Mutations of a nanobody against a ketosteroid isomerase-like protein

The site on this ketosteroid isomerase-like protein from Actinomycetes posed a mixed chemical problem. Small and hydrophobic residues lay among acidic ones on a helix, next to strands with exposed backbone, so a binder had to cover nonpolar surface without stranding polar groups away from water. Nothing was measured: all structures and outcomes were computed predictions.

Target sequence: MKDARTAAEVFASHGEALGAEDLDALTANFADDAVIITPAGVKRGKEGARENFVQLFTDLPQAQWDMKTTELAGDIVFLEWEATSSKNNATHGVDTFVIRDGLIQAQTVRYALTPNA

Starting nanobody: QVQLQESGGGLVQPGGSLRLSCAASGFNIGFFAMSWVRQAPGEGREWVSDISAIGGSTFYADSVKGRFTIARDNVKNTLYLLMDSLKSDDTAVYYCARGAAGLPTRDLSDFDHWGQGTQVTVSS

This is the structural model for those sequences.
């Protein structure tokens, strides 16, 4: 394609899909061979991403997201975040995205859940 | 559905201060560049300020630099414009706008969502 989306454009698309809890839109932003690393291990591709987001929305339904820190260096986006929801709150959220050719090629993610009473 | 709603406008004397708010719903403002744009009576729209999504960098038109401060609160999903040392030339309707594709822009055609506006009147 002539003009692949920039990292900032993919990040905005990711945020919109996240707020809408739109699994199809979320997974569309991942490369077919993406690598996704969490404390639970490694998952791959759009299917791996979908599994992670299904779990995320199960733990944090209709969350309100607080994007603490965002930084970009080359292809790498660093994100610190927290979230609140009716079921759990998340603290110490940290993601790293590698975004190349208009798609997320890699993501690492870690956060801590605390039941919301 | 993306919505932006401004508030906090009003009548103020020269030298006074106001804080404008823009409540966002349907998206998280932390993922998008957000801007303030104003329109004085009988004039075109003028870009005032923006804040980038990544890095949170702020930029201002020369006419407001040093007097206005753009800020956002991601928990409240709200954009702010803190206006100090107001002048009669600042009288305008102030709009909150979201950059298309999440990018900062000064090209008015590149905003994909606009608020309804809030009136600021600076008058002795």
């Amino acid at each position: 394609m002539k003009d692949a989306r920039t990292a900032a454009e993919v990040f905005a698309s990711h945020g919109e899909a996240l707020g809408a809890e739109d699994l199809d839109a979320l997974t569309a932003n991942f490369a077919d061979d993406a690598v996704i690393i969490t404390p639970a291990g490694v998952k791959r591709g759009k299917e791996g991403a979908r599994e992670n987001f299904v779990q995320l929305f199960t733990d944090l339904p209709q969350a309100q997201w607080d994007m603490k820190t965002t930084e970009l260096a080359g292809d790498i986006v660093f994100l610190e975040w927290e979230a609140t929801s009716s079921k759990n709150n998340a603290t110490h959220g940290v993601d790293t995205f590698v975004i190349r050719d208009g798609l997320i090629q890699a993501q690492t993610v870690r956060y801590a859940l605390t039941p919301n009473a | 559905q993306v919505q932006l709603q401004e508030s906090g406008g009003g009548l103020v004397q020269p030298g006074g201060s106001l804080r404008l708010s823009c409540a966002a719903s349907g998206f998280n403002i932390g993922f998008f560049a957000m801007s303030w744009v104003r329109q004085a009576p009988g004039e075109g729209r003028e870009w005032v300020s923006d804040i980038s999504a990544i890095g949170g960098s702020t930029f201002y038109a020369d006419s407001v630099k040093g007097r206005f401060t753009i800020a956002r609160d991601n928990v409240k999903n709200t954009l702010y414009l803190l206006m100090d040392s107001l002048k009669s030339d600042d009288t305008a309707v102030y709009y909150c706008a979201r950059g298309a594709a999440g990018l900062p822009t000064r090209d008015l055609s590149d905003f994909d969502h606009w608020g309804q506006g809030t009136q600021v009147t600076v008058s002795s």

Residues were numbered sequentially along each chain, not by an antibody scheme. Each round mutated the best nanobody so far, called the reference, and mutations were carried forward only where stated.

Round 1 changed F to Y at position 31 in CDR1, where the phenylalanine lay against target F11, G15, L18 and M67. Benchmarked against the reference, the variant ranked lower for predicted binding. It had no reliable pose, perhaps because the added hydroxyl was costly to bury in this nonpolar patch.

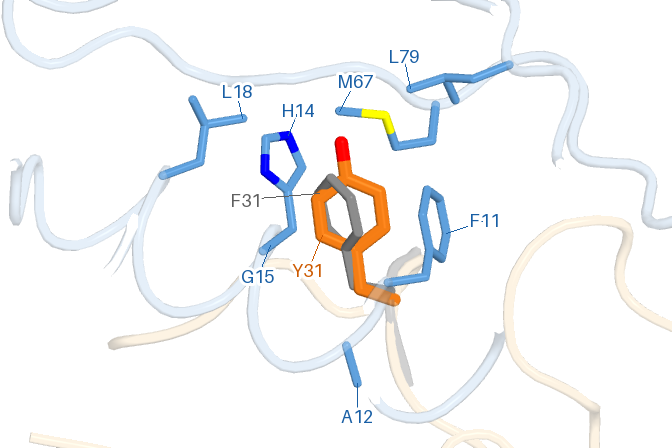
F to Y at position 31, overlaid on the earlier pose near target F11, G15, L18 and M67, with the old side chain gray, the new one orange and target residues blue. The close-ups each come from a single predicted structure, whose polar contacts are dashed; only those that persist from model to model count as bonds in the text.

Round 2 changed N to Y at position 28 in CDR1, where the asparagine hydrogen-bonded to the backbone of target W65. The swap was predicted to leave a weaker binder. Its placement was uncertain; a bulky ring probably could not reproduce the small amide's fit against the backbone.

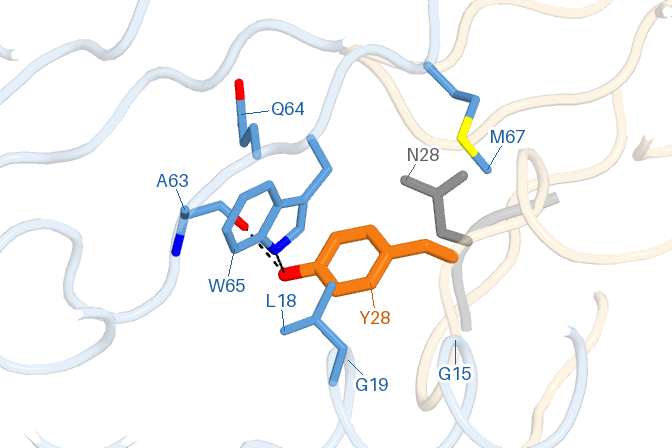
N to Y at position 28, near target L18, W65 and M67.

Round 3 changed G to N at position 55 in CDR2, whose backbone hydrogen-bonded to that of target T70. The variant was predicted to associate more readily and became the reference. The backbone bond persisted, while binder L103 shifted from target E9 to A8 and binder I54 lost contact with target A8 and V77. These shifts did not clearly explain the gain.

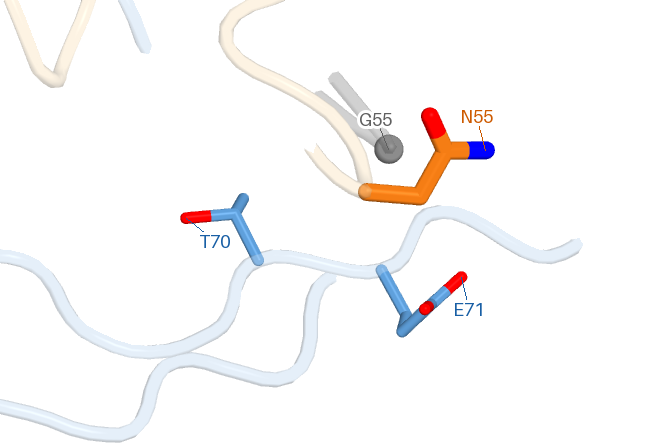
G to N at position 55, beside target T70 and E71.

Round 4 changed I to L at position 29, a CDR1 residue with no persistent target contact. Predicted binding became neither appreciably stronger nor weaker. The leucine also stayed off the target, consistent with a conservative exchange outside the interface.

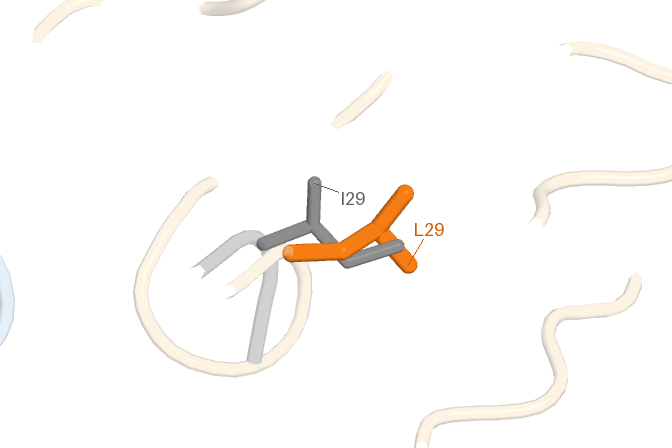
I to L at position 29, with no target residue close enough to draw.

Round 5 combined G to F at position 30 with L to W at position 103. The glycine grazed target M67, and the CDR3 leucine rested on target A8. Against the reference, the pair ranked far lower for predicted binding. No dependable pose emerged. Either ring might have crowded the interface, and this round could not separate them.

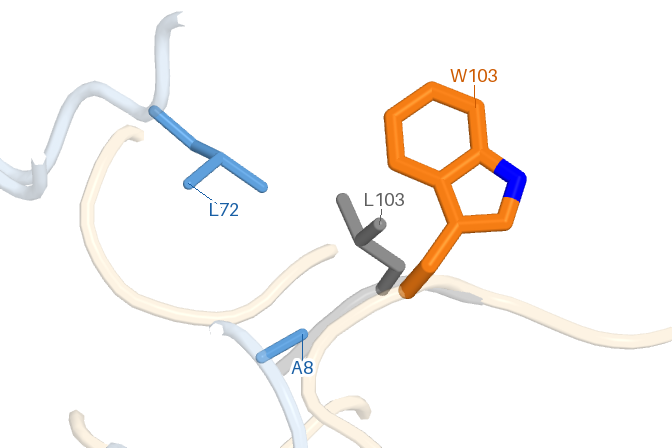
L to W at position 103, overlaid on the earlier pose near target A8 and L72.

Round 6 changed R to E at position 106, a CDR3 residue without lasting target contact. The exchange was expected to leave an about equally good binder. The glutamate made no stable contact either, although binder I54 lost target F11. The reversed charge probably lay too far from the target to matter much.

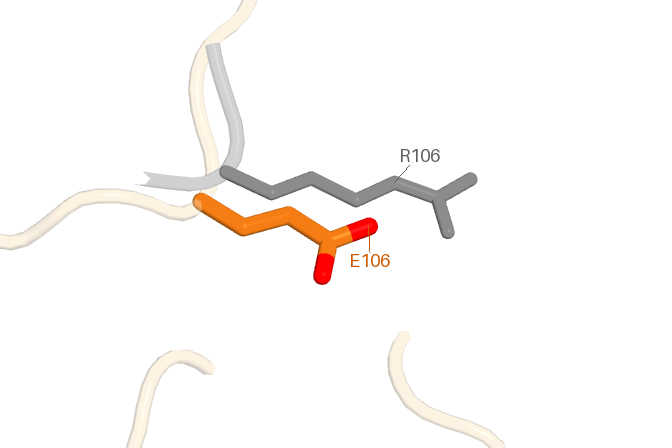
R to E at position 106, with no target residue within drawing range.

Round 7 paired N to F at position 28 with G to W at position 102. In the reference, the asparagine only brushed target W65 and M67, and the glycine target A8 and A12. The variant was predicted to associate far less readily and could not be placed reliably. As in round 2, a ring at position 28 may have fitted poorly, but the tryptophan could also have collided with the helix.

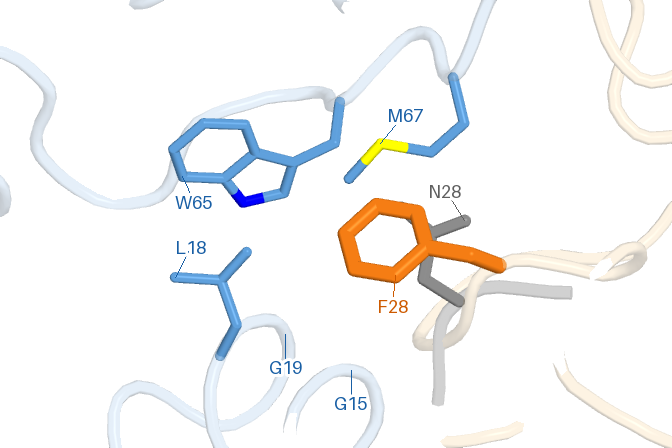
N to F at position 28, near target L18, W65 and M67.

Round 8 changed only G to F at position 30, where the glycine lightly touched target M67. The predicted effect was much weaker binding, with no trustworthy pose. This mutation alone thus sufficed for a loss like that of round 5, leaving the effect of tryptophan at position 103 unknown. Position 30 probably lacked room for a ring or needed glycine's backbone freedom.

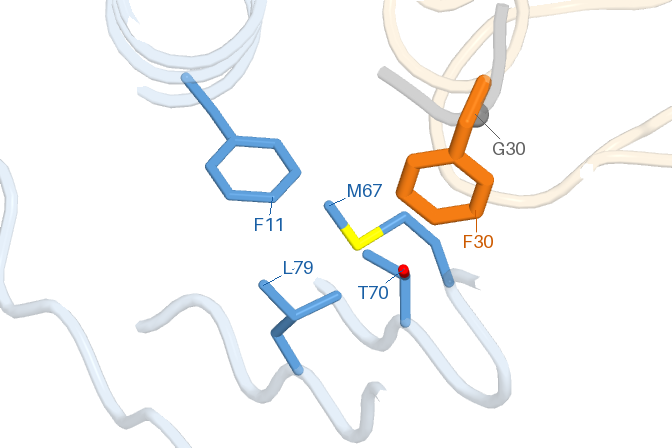
G to F at position 30, near target F11, M67, T70 and L79.

Round 9 changed L to A at position 103, where the leucine leaned on target A8. Compared with the reference, the variant ranked far lower for predicted binding. Its bound position was unresolved. Alanine was probably too short to maintain the hydrophobic contact with the helix.

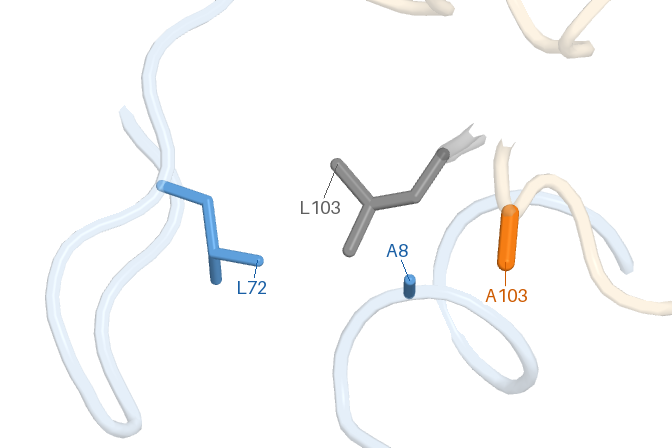
L to A at position 103, overlaid on the earlier pose near target A8 and L72.

Round 10 combined N to G at position 55, whose backbone bonded to target T70, with R to E at position 106, which had no regular target partner. Together they were predicted to give a stronger binder, which became the reference. The restored glycine kept the backbone bond, E106 stayed off the target, and binder I54 regained target A8 while losing F11. The contacts did not explain the result. Since asparagine had been favored in round 3 and glutamate had made little difference in round 6, the effect of each may have depended on the other position.

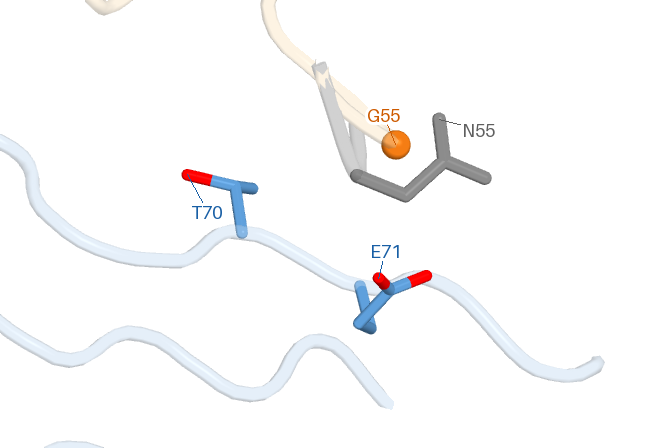
N to G at position 55, beside target T70 and E71.

Round 11 changed F to R at position 31, whose ring sat among target F11, G15, L18 and M67. The variant was expected to associate far less readily than the reference and lacked a credible pose. Taken with round 1, this suggested that the patch disfavored polar groups, and a charge more than a hydroxyl.

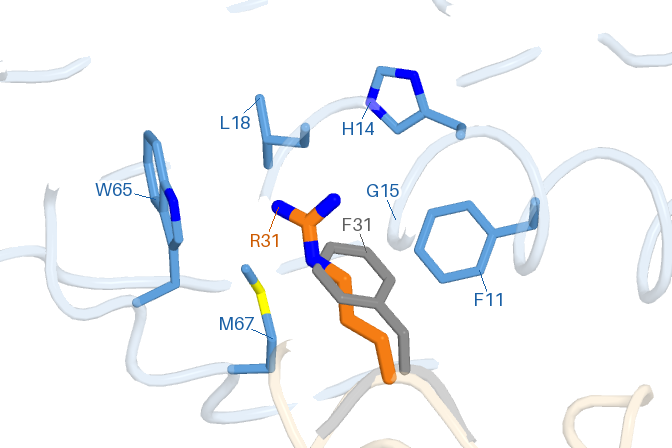
F to R at position 31, overlaid on the earlier pose near target F11, G15, L18 and M67.

Round 12 changed F to Q at position 32 in CDR1, where the ring covered target A12 and E16. The computed effect was much weaker binding. The glutamine hydrogen-bonded to target E16, and the backbones of binder A53 and G55 gained bonds to target T70, while binder A101 lost target E9. The added hydrogen bonds apparently could not replace aromatic packing against the helix.

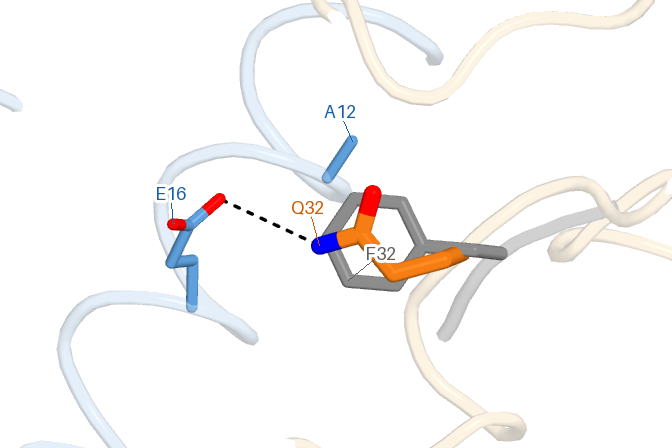
F to Q at position 32, beside target A12 and E16.

Round 13 combined F to W at position 32 with R to N at position 98. The phenylalanine contacted target A12 and E16, and the CDR3 arginine formed a salt bridge with that same glutamate. Benchmarked against the reference, the pair ranked far lower for predicted binding. No reliable pose resulted, and the larger ring, the lost charge or both could have been responsible.

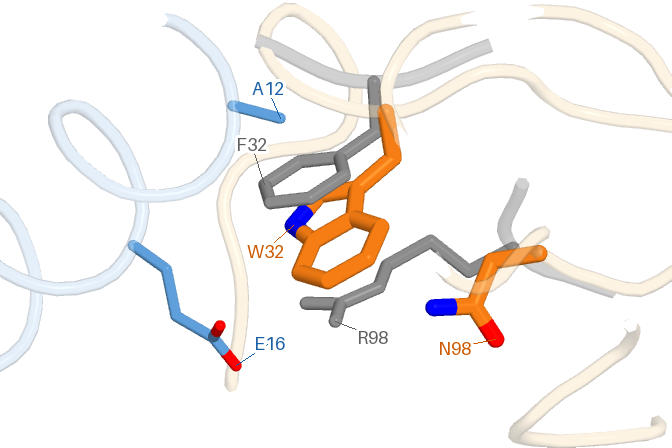
F to W at position 32 and R to N at position 98, beside target A12 and E16.

Round 14 changed R to P at position 98, the salt-bridge partner of target E16. Swapping in proline was predicted to leave a far weaker binder, with no well-defined placement. Proline removed the positive charge but may also have distorted the base of CDR3, so the loss could not be assigned to the salt bridge alone.

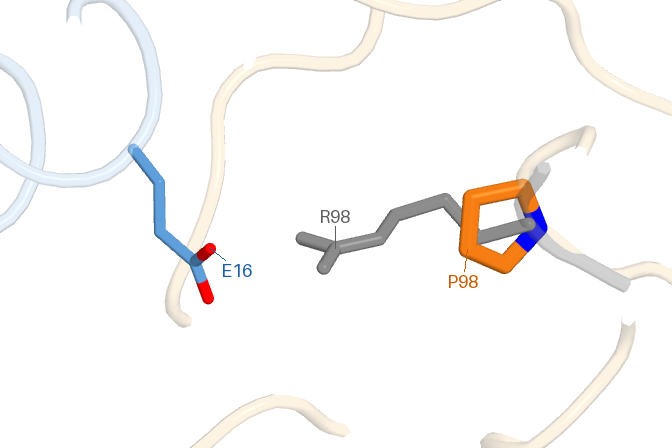
R to P at position 98, overlaid on the earlier pose near target E16.

Round 15 changed I to V at position 54 in CDR2, where the isoleucine nestled against target A8, E71 and L72. The variant was predicted to associate far less readily, and its pose was uncertain. Valine is only one carbon smaller, which suggested that this spot had to be filled closely.

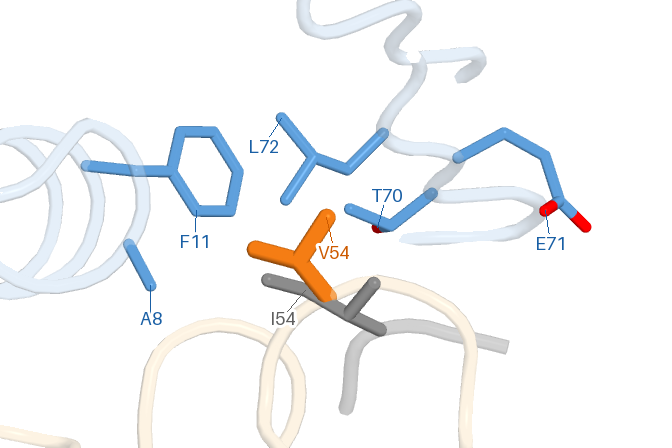
I to V at position 54, near target A8, F11, E71 and L72.

Round 16 changed A to T at position 101 in CDR3, where the alanine touched target A8 and E9. The predicted effect was much stronger binding, and the variant became the reference. Threonine kept the same partners, while binder F32 lost its contact with target E16. The larger side chain may have fitted the helix more snugly, although no new contact accounted for the gain.

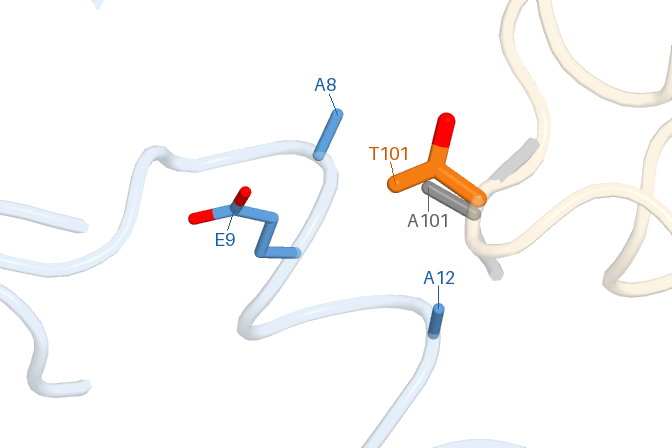
A to T at position 101, beside target A8, E9 and A12.

The round 16 variant was the best overall, ranking far above the start for predicted binding, with a confidently modelled interface. It differed from the start by A to T at position 101 and R to E at position 106.

Final nanobody: QVQLQESGGGLVQPGGSLRLSCAASGFNIGFFAMSWVRQAPGEGREWVSDISAIGGSTFYADSVKGRFTIARDNVKNTLYLLMDSLKSDDTAVYYCARGATGLPTEDLSDFDHWGQGTQVTVSS

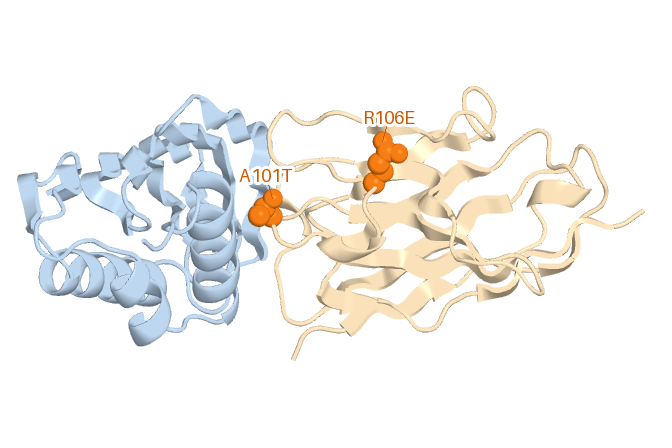
The final complex, with the target pale blue, the binder pale orange and the side chains that differ from the start as orange spheres.

Overall, the predictions favored closely fitted, largely nonpolar packing on the target helix. That meant binder F31 against target F11, G15, L18 and the neighboring strand's M67, binder F32 over target A12, and binder L103 on target A8. At binder position 101, beside target A8 and E9, threonine was much preferred to alanine. Binder R98 supplied a positive charge for target E16, although its replacements never isolated the value of that charge.

Along the strands, the favored design placed binder I54 against target E71 and L72 and the small amide of binder N28 beside target W65. The backbone at binder position 55 bonded to target T70 with either glycine or asparagine present. Framework residues N74 and V75, never mutated, lay against target D66, and the former also bonded to the backbone of target M67. Away from the interface, binder positions 29 and 106 tolerated the changes tried. The predictions argued against aromatic rings at binder positions 28 and 30, a hydroxyl or positive charge at 31, glutamine at 32, proline at 98, and shorter side chains at 54 and 103.